A nanobody against a NIPSNAP domain-containing protein

The target was a NIPSNAP domain-containing protein from Bacteroidota, possibly just one domain of it. Its site combined a helical surface with neighboring strands and offered aromatic, aliphatic and charged side chains.

Target sequence: MYIVRDIFQLKFGMFKEAIAAMRKASKHNLLPSQQFTILSDFTGDAYRLVLESNYSSLAEFEHFLTHGMADPKWQEFYGEFKNYIVSSHREIMKRHDVS

Starting nanobody, 118 residues: QVQLVESGGGLVQAGGSLRLSCAASGSTFRIILMGWYRQAPGKERELVAAISALTGRTYYADSVKGRFTISRDNAKNTVYLQMNSLKPEDTAVYYCAAPGTDAFGLYWGQGTQVTVSS

Predicted starting complex, target first:
């Protein structure tokens, strides 16, 4: 099980715009439709938006990336979304079963 | 930060071959997937081929299956596109691209021109 977190530092005052863009991307099947969560700070640094997605294998994540690469709507989404963020940081974590 | 640099483009007659290279540098040891796009004049950019660093699995657009072969040299962080049986329709700027493993979005190369004359 792999967890991919995309951590976005939003531009000040752009939270509503960033969320609206994510909703639009979801409607166009540009986000992992089965297993994703969108989070924001309850406490913490403020003005962070987190997209967390889960994959049973790296091959599944790779397939999603290939699908996005082949879809011109993804580039259109990213072209808009990048205007709302200062930076992004991606973490790819492996889940370990310890039972 | 990842940098992608393409090479190997040029002019070739129909039926000929070319080999494109894309060298990746920077924080490249965690690249999962690399691919080639092309954009002909007046057309949208299209994904031509992609290869997984993890599994070796490949993707090809239908228009190039059987003629183009993508491969990777993990030691050199380089991806190759062997283009055989070239047609005038293959004329385009070819771009290397990789999804970021450290950031959202794609890293792009500068592009290399491939021109196939009849």
């Amino acid at each position: 099980m792999y967890i991919v977190r995309d951590i976005f530092q939003l531009k000040f005052g752009m939270f509503k715009e960033a969320i609206a863009a994510m909703r639009k991307a979801s409607k166009h099947n540009l986000l992992p439709s089965q297993q994703f969560t969108i989070l924001s700070d309850f406490t913490g640094d403020a003005y962070r938006l987190v997209l967390e997605s889960n994959y049973s294998s790296l091959a599944e994540f790779e397939h999603f990336l290939t699908h996005g690469m082949a879809d011109p709507k993804w580039q259109e989404f990213y072209g808009e979304f990048k205007n709302y963020i200062v930076s992004s940081h991606r973490e790819i974590m492996k889940r370990h079963d310890v039972s | 930060q990842v940098q992608l640099v393409e090479s190997g483009g040029g002019l070739v007659q129909a039926g000929g071959s070319l080999r494109l290279s894309c060298a990746a540098s920077g924080s490249t040891f965690r690249i999962i997937l690399m691919g080639w796009y092309r954009q002909a004049p007046g057309k949208e950019r299209e994904l031509v081929a992609a290869i997984s660093a993890l599994t070796g699995r490949t993707y090809y657009a239908d228009s190039v299956k059987g003629r183009f072969t993508i491969s990777r040299d993990n030691a050199k962080n380089t991806v190759y596109l062997q283009m055989n049986s070239l047609k005038p329709e293959d004329t385009a700027v070819y771009y290397c691209a990789a999804p970021g493993t450290d950031a959202f979005g794609l890293y792009w190369g500068q592009g290399t021109q491939v021109t196939v004359s009849s």

Residues are numbered sequentially along each chain, without an antibody numbering scheme. All structures and binding outcomes here were computed, and none rests on experimental measurement.

At the start, the nanobody's CDR1, CDR2 and framework lay against the target's helical stretch from Leu58 to Ala70. The CDR3 backbone hydrogen-bonded to the target's Ser88 and Arg90, while the loop's Phe104 sat among the target's Asp6, Phe8, Trp74, Phe77 and Tyr78. Each mutant was built from, and compared with, the best design so far, called the reference.

Ile32Glu, in CDR1, was predicted to strengthen binding. The isoleucine had rested on the target's Phe61, whereas the glutamate just grazed its Arg90. The pose shifted: the binder's Leu54 reached the target's Phe61 and Ile92, and framework Tyr37 moved its hydrogen bond from the backbone of the target's Met69 to that of Thr66. An acid suits an arginine neighbor, but the gain may have come from the repositioning. This mutant became the reference.

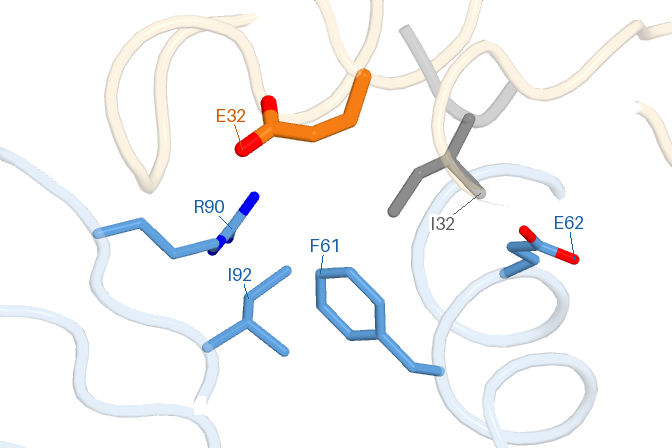
Ile32Glu near the target's Phe61, Glu62, Arg90 and Ile92, with the old side chain gray, the new one orange and target residues blue. The close-ups each come from a single predicted structure, whose polar contacts are dashed; the text follows the consensus of the predictions, so the two can differ.

With Pro99Trp, in CDR3, predicted affinity increased. Proline had touched the target's Leu65 and Met69. Tryptophan kept both, added Thr66 and hydrogen-bonded to the Leu65 backbone, while the binder's Thr101 gained a backbone hydrogen bond with the target's Arg90. Either the added contacts or release from proline's backbone constraint could have helped. The swap was carried forward.

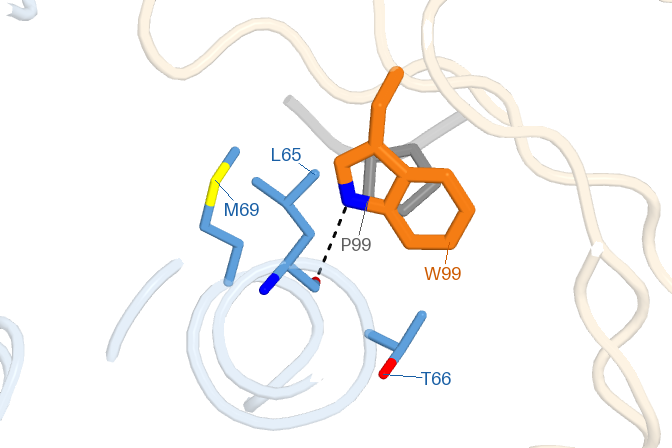
Pro99Trp beside the target's Leu65, Thr66 and Met69.

The CDR3 pair Phe104Leu and Leu106Tyr was strongly disfavored by the calculation. In the reference, Phe104 filled a largely aromatic pocket of the target. Leucine still touched Asp6, Phe8, Trp74 and Tyr78 there but lost Met22, Leu51, Phe77 and Phe81. The binder's Tyr106 kept the target's Met69 and lost Ala70. An underfilled pocket was a plausible cause, though this mutant could not separate the two swaps.

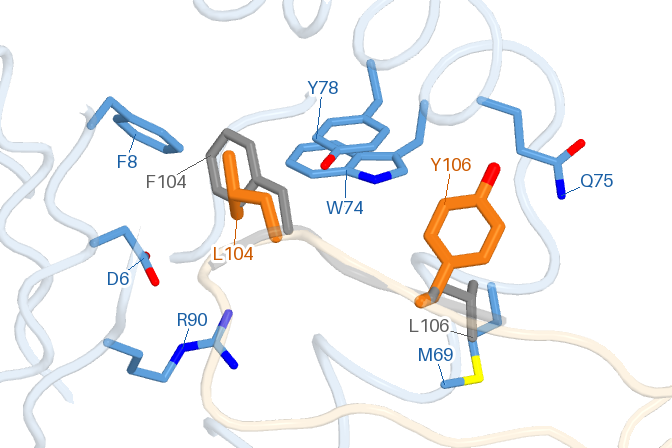
Phe104Leu and Leu106Tyr with the target's Asp6, Phe8, Met69, Trp74 and Tyr78.

Reverting CDR1 with Glu32Ile left computed binding about the same. Glu32, which by now formed a salt bridge with the target's Arg90, gave way to an isoleucine lying against its Phe61 and Leu65. In this background, nonpolar contact apparently made up for the charge pair, so the glutamate's earlier advantage seemed to depend on context. The reference kept Glu32.

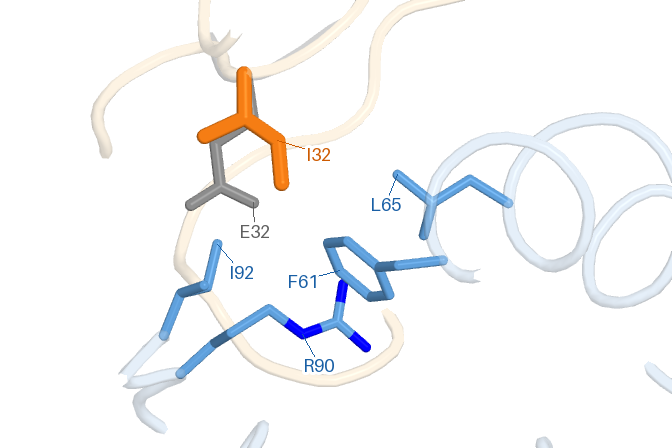
Glu32Ile among the target's Phe61, Leu65, Arg90 and Ile92.

A mutant combining Leu54Trp in CDR2 with Trp99Phe in CDR3 was predicted to bind much worse. Trp54 retained leucine's contacts with the target's Phe61 and Ile92 and added Leu58 and Glu62. Phe99 covered the same target residues as tryptophan but, having no ring NH, lost the hydrogen bond to the Leu65 backbone. Crowding at position 54 may have contributed, but the contacts did not explain so large a drop, and neither swap could be singled out.

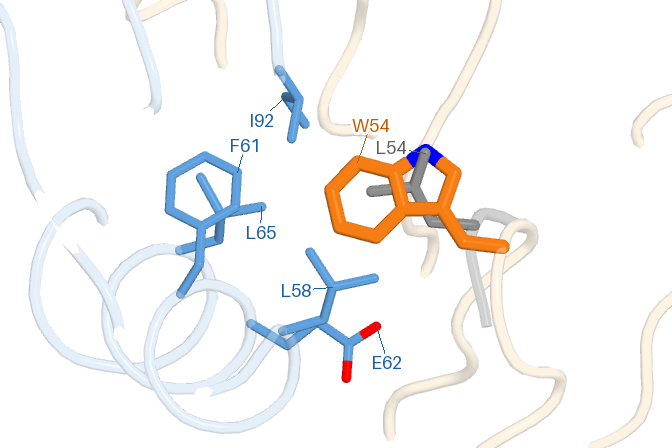
Leu54Trp with the target's Leu58, Phe61, Glu62, Leu65 and Ile92.

Computed binding went down with Leu33Tyr in CDR1. The tyrosine added the target's Phe61 to leucine's contacts with Glu62 and Leu65. However, the binder's Leu54 came away from Phe61 and Ile92, and its Ser52 lost a hydrogen bond to Glu62. The larger ring probably gained its contact at the expense of CDR2, and a new salt bridge from the binder's Arg57 to Glu62 did not compensate.

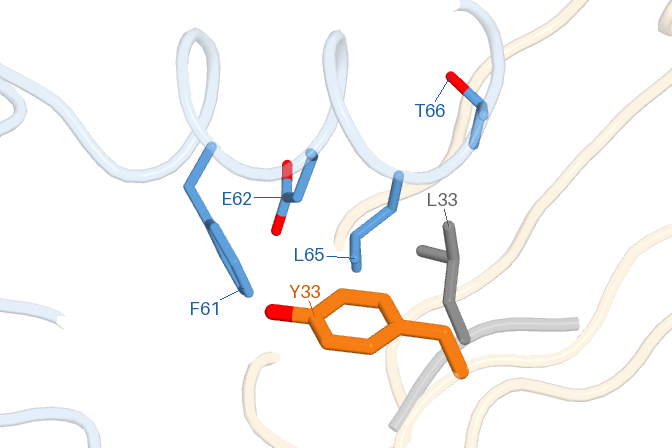
Leu33Tyr next to the target's Phe61, Glu62, Leu65 and Thr66.

Ala103Leu, in CDR3, was predicted to weaken binding. Alanine had nestled against the target's Asp6 and Phe8, with its backbone hydrogen-bonded to Ser88. Leucine lay against the target's Tyr78 instead, and the backbone bond moved to Arg90. This suggested that the space beside the strands took a methyl group more easily than a branched side chain.

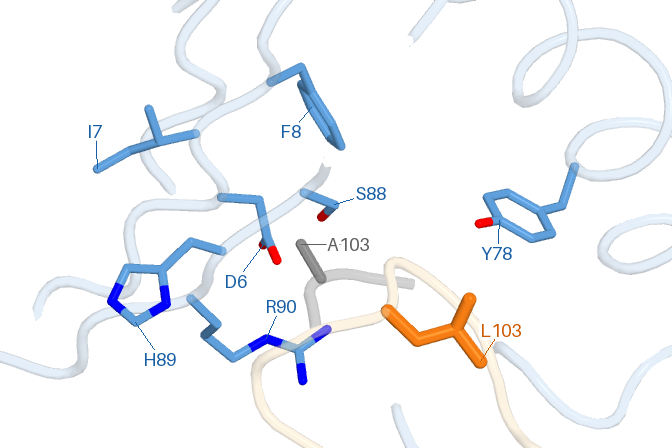
Ala103Leu near the target's Asp6, Phe8, Tyr78, Ser88 and Arg90.

Predicted affinity decreased sharply when Phe104Ser and Leu106Arg were made together in CDR3. Serine gave up phenylalanine's extensive packing and only brushed the target's Met69, Tyr78 and Ser88. Arg106 hydrogen-bonded to the backbone of the target's Met69 but lost leucine's contact with Ala70. A small polar group is a poor filler for an aromatic pocket, although the charge introduced at position 106 may also have cost something.

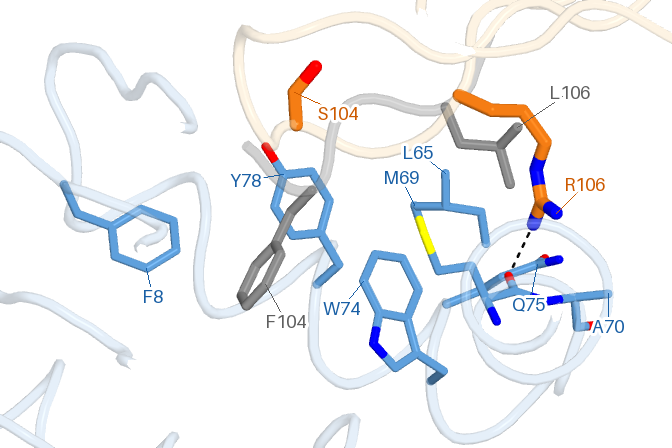
Phe104Ser and Leu106Arg with the target's Phe8, Met69, Ala70, Trp74 and Tyr78.

The calculation heavily disfavored Thr55Lys in CDR2. Threonine had touched the target's Leu58 and hydrogen-bonded to its Glu62. The mutant could not be placed on the target with confidence, so its contacts were unknown. Lysine might seem a natural partner for glutamate, but a long, flexible chain perhaps could not stand in for a short hydrogen-bond donor here.

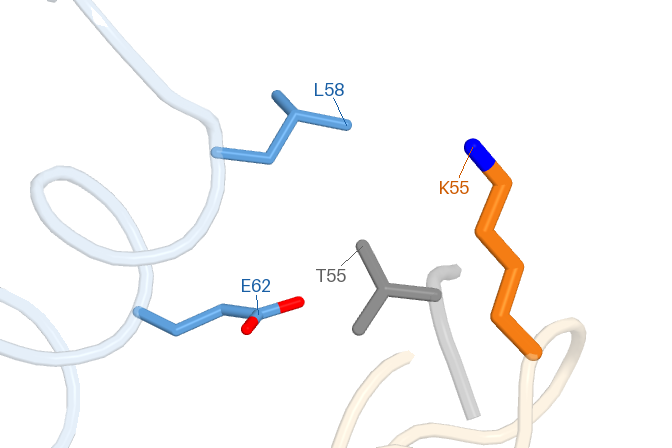
Thr55Lys, laid onto the earlier design's pose, with the target's Leu58 and Glu62.

Reversing the CDR1 charge with Glu32Arg was predicted to weaken binding greatly. The salt bridge to the target's Arg90 disappeared, the new arginine found no stable partner, and the binder's Leu54 lost the target's Phe61 and Ile92. Since neutral isoleucine had been tolerated, repulsion from Arg90 or excess length was a likelier cause than the missing salt bridge alone.

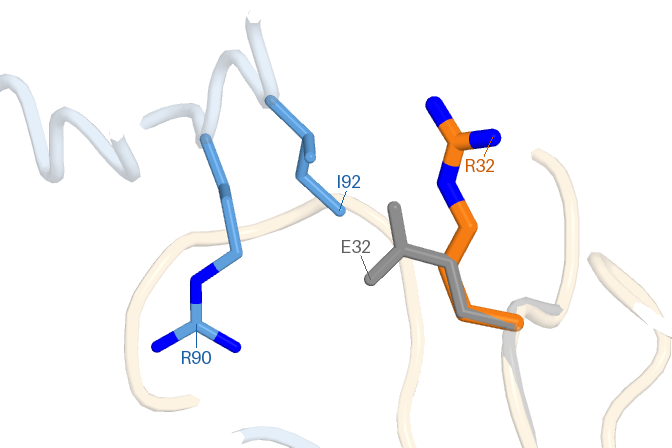
Glu32Arg near the target's Arg90 and Ile92.

The adjacent CDR3 swaps Trp99Ala and Gly100Ala were favored by the calculation. Ala99 kept only the contact with the target's Leu65, giving up Thr66, Met69 and the hydrogen bond. Gly100 had scarcely reached the target's Arg90, whereas Ala100 bonded to it through the backbone. The binder's Leu33 also regained the target's Thr66. Alanine is less flexible than glycine and may have steadied the loop, but the credit belonged to the pair. Tryptophan's bulk was evidently dispensable, and this mutant became the reference.

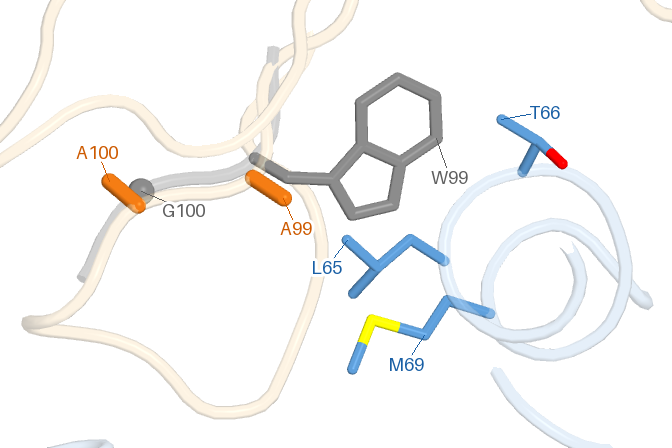
Trp99Ala and Gly100Ala with the target's Leu65, Thr66 and Met69.

On its own, Leu106Tyr in CDR3 was predicted to bind worse. Leucine had covered the target's Met69 and Ala70. Tyrosine kept Met69 and reached Leu65, hydrogen-bonding to its backbone, but left Ala70, as did the binder's Trp108. Leucine seemed the better shape for this patch. The drop was smaller than when Phe104Leu accompanied this swap, hinting that losing phenylalanine had mattered too, though the references differed.

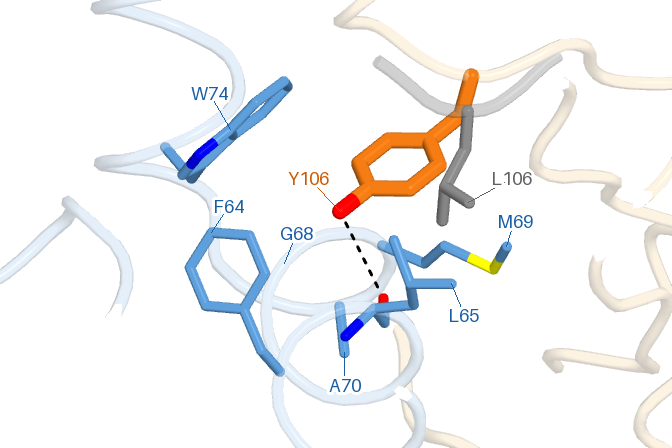
Leu106Tyr among the target's Leu65, Met69, Ala70 and Trp74.

Thr101Pro, in CDR3, made no clear difference to predicted affinity. The backbone hydrogen bond to the target's Arg90 survived, and the proline ring added contact with that residue. Proline has no backbone NH, so the bond presumably used its carbonyl, which would explain why the side chain mattered little. The reference was unchanged.

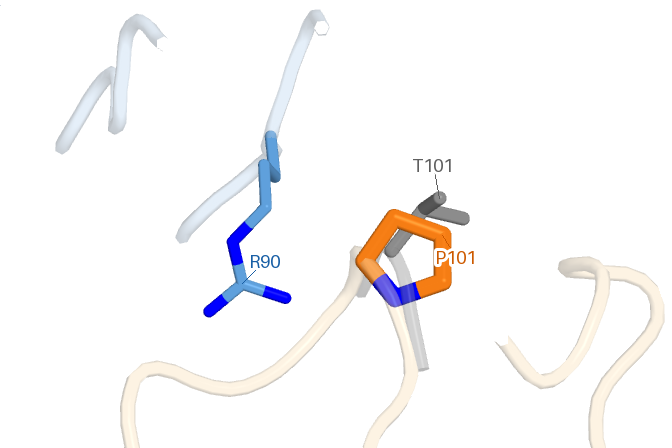
Thr101Pro beside the target's Arg90.

Computed binding also held level with Asp102Glu in CDR3. Aspartate had only skimmed the target's Ser88, whereas glutamate hydrogen-bonded to it through the backbone. The binder's Phe104 meanwhile lost its own bond to Ser88 and formed others to the target's Trp74 and Tyr78. With the charge conserved, the loop seemed merely to redistribute its bonds, and Asp102 stayed.

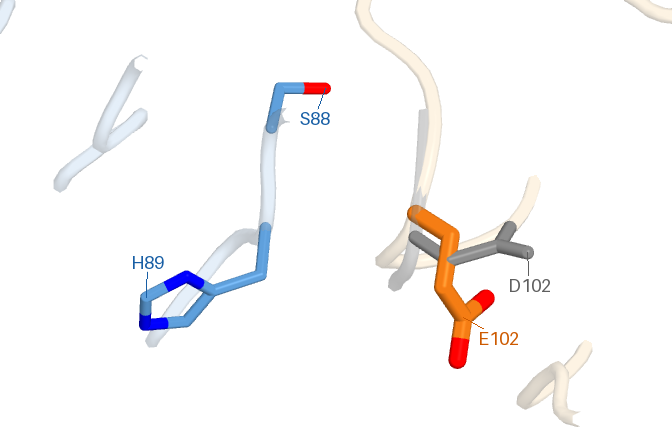
Asp102Glu near the target's Ser88 and His89.

The calculation neither favored nor disfavored Leu54Met in CDR2. Methionine kept leucine's contact with the target's Phe61 and exchanged Ile92 for Glu62. A flexible nonpolar chain of similar size apparently served equally well, and the reference retained leucine.

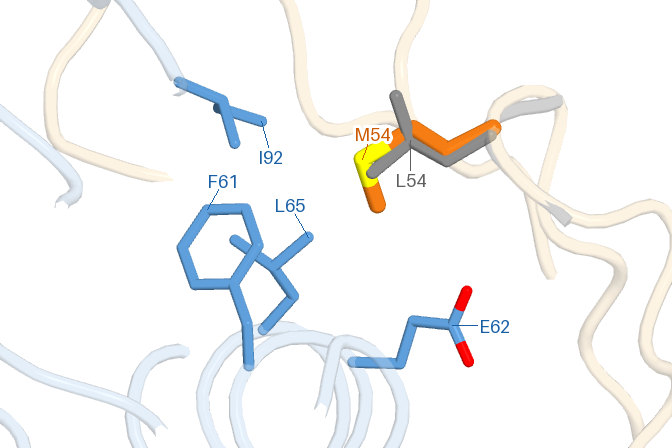
Leu54Met with the target's Phe61, Glu62, Leu65 and Ile92.

Ser52Arg in CDR2, together with Phe104Ile in CDR3, sent computed binding far down. Arg52 replaced serine's hydrogen bond to the target's Glu62 with a salt bridge, but the binder's Leu33 lost the target's Glu62 and Leu65, and its Leu54 lost Phe61. Ile104 kept most pocket contacts, missed the target's Leu51 and moved its backbone bond from Ser88 to Trp74. Crowding near Glu62, poorer pocket filling or both could have been responsible.

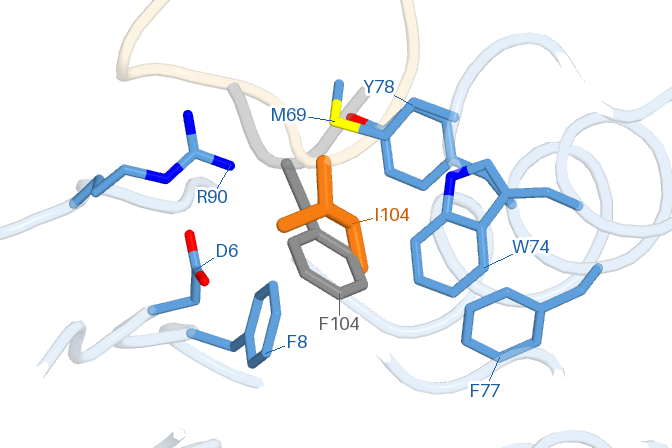
Phe104Ile among the target's Asp6, Phe8, Trp74, Phe77 and Tyr78.

Tyr59Lys in CDR2 with Gly105Phe in CDR3 was predicted to bind about as well as the reference. Tyr59 had hydrogen-bonded to the target's Glu62, whereas lysine bonded to its His63 and lay against His67. Phe105 replaced glycine's backbone bond to the target's Tyr78 with packing on that residue. Both positions may have been tolerant, or a gain may have offset a loss. Neither swap was kept.

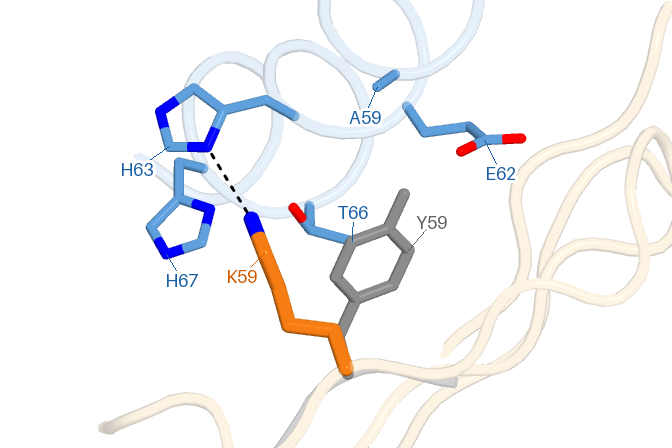
Tyr59Lys with the target's Glu62, His63, Thr66 and His67.

The best design overall differed from the start by Ile32Glu, Pro99Ala and Gly100Ala. It was predicted to bind far better than the starting nanobody, and its interface was modelled with confidence.

Final sequence: QVQLVESGGGLVQAGGSLRLSCAASGSTFRIELMGWYRQAPGKERELVAAISALTGRTYYADSVKGRFTISRDNAKNTVYLQMNSLKPEDTAVYYCAAAATDAFGLYWGQGTQVTVSS

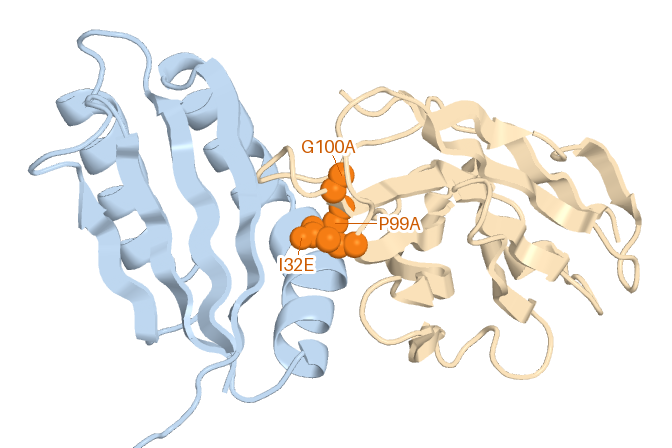
The whole final complex, with the target pale blue, the binder pale orange and side chains that differ from the start as orange spheres.

In CDR3, the predictions favored phenylalanine at binder position 104, in the pocket lined by the target's Phe8, Leu51, Trp74, Phe77, Tyr78 and Phe81. Every mutant that replaced it fared far worse, although each carried a second swap. They also favored alanines at 99 and 100 as a pair, alanine over leucine at 103, and leucine over tyrosine at 106 against the target's Met69 and Ala70. The loop held the target's Arg90 through its backbone, and the swaps tried at 101 and 102 were tolerated.

In CDR1 and CDR2, the predictions favored glutamate at 32 beside the target's Arg90, with isoleucine comparable in one background, leucine at 33, and leucine or methionine at 54 against its Phe61. The target's Glu62 was met by the binder's Ser52, Thr55, Arg57 and Tyr59, with short hydroxyl side chains at 52 and 55 the safer choice. The things to avoid were arginine at 32, lysine at 55, and larger side chains at 33, 103 and 106 that won a new contact while giving up established ones.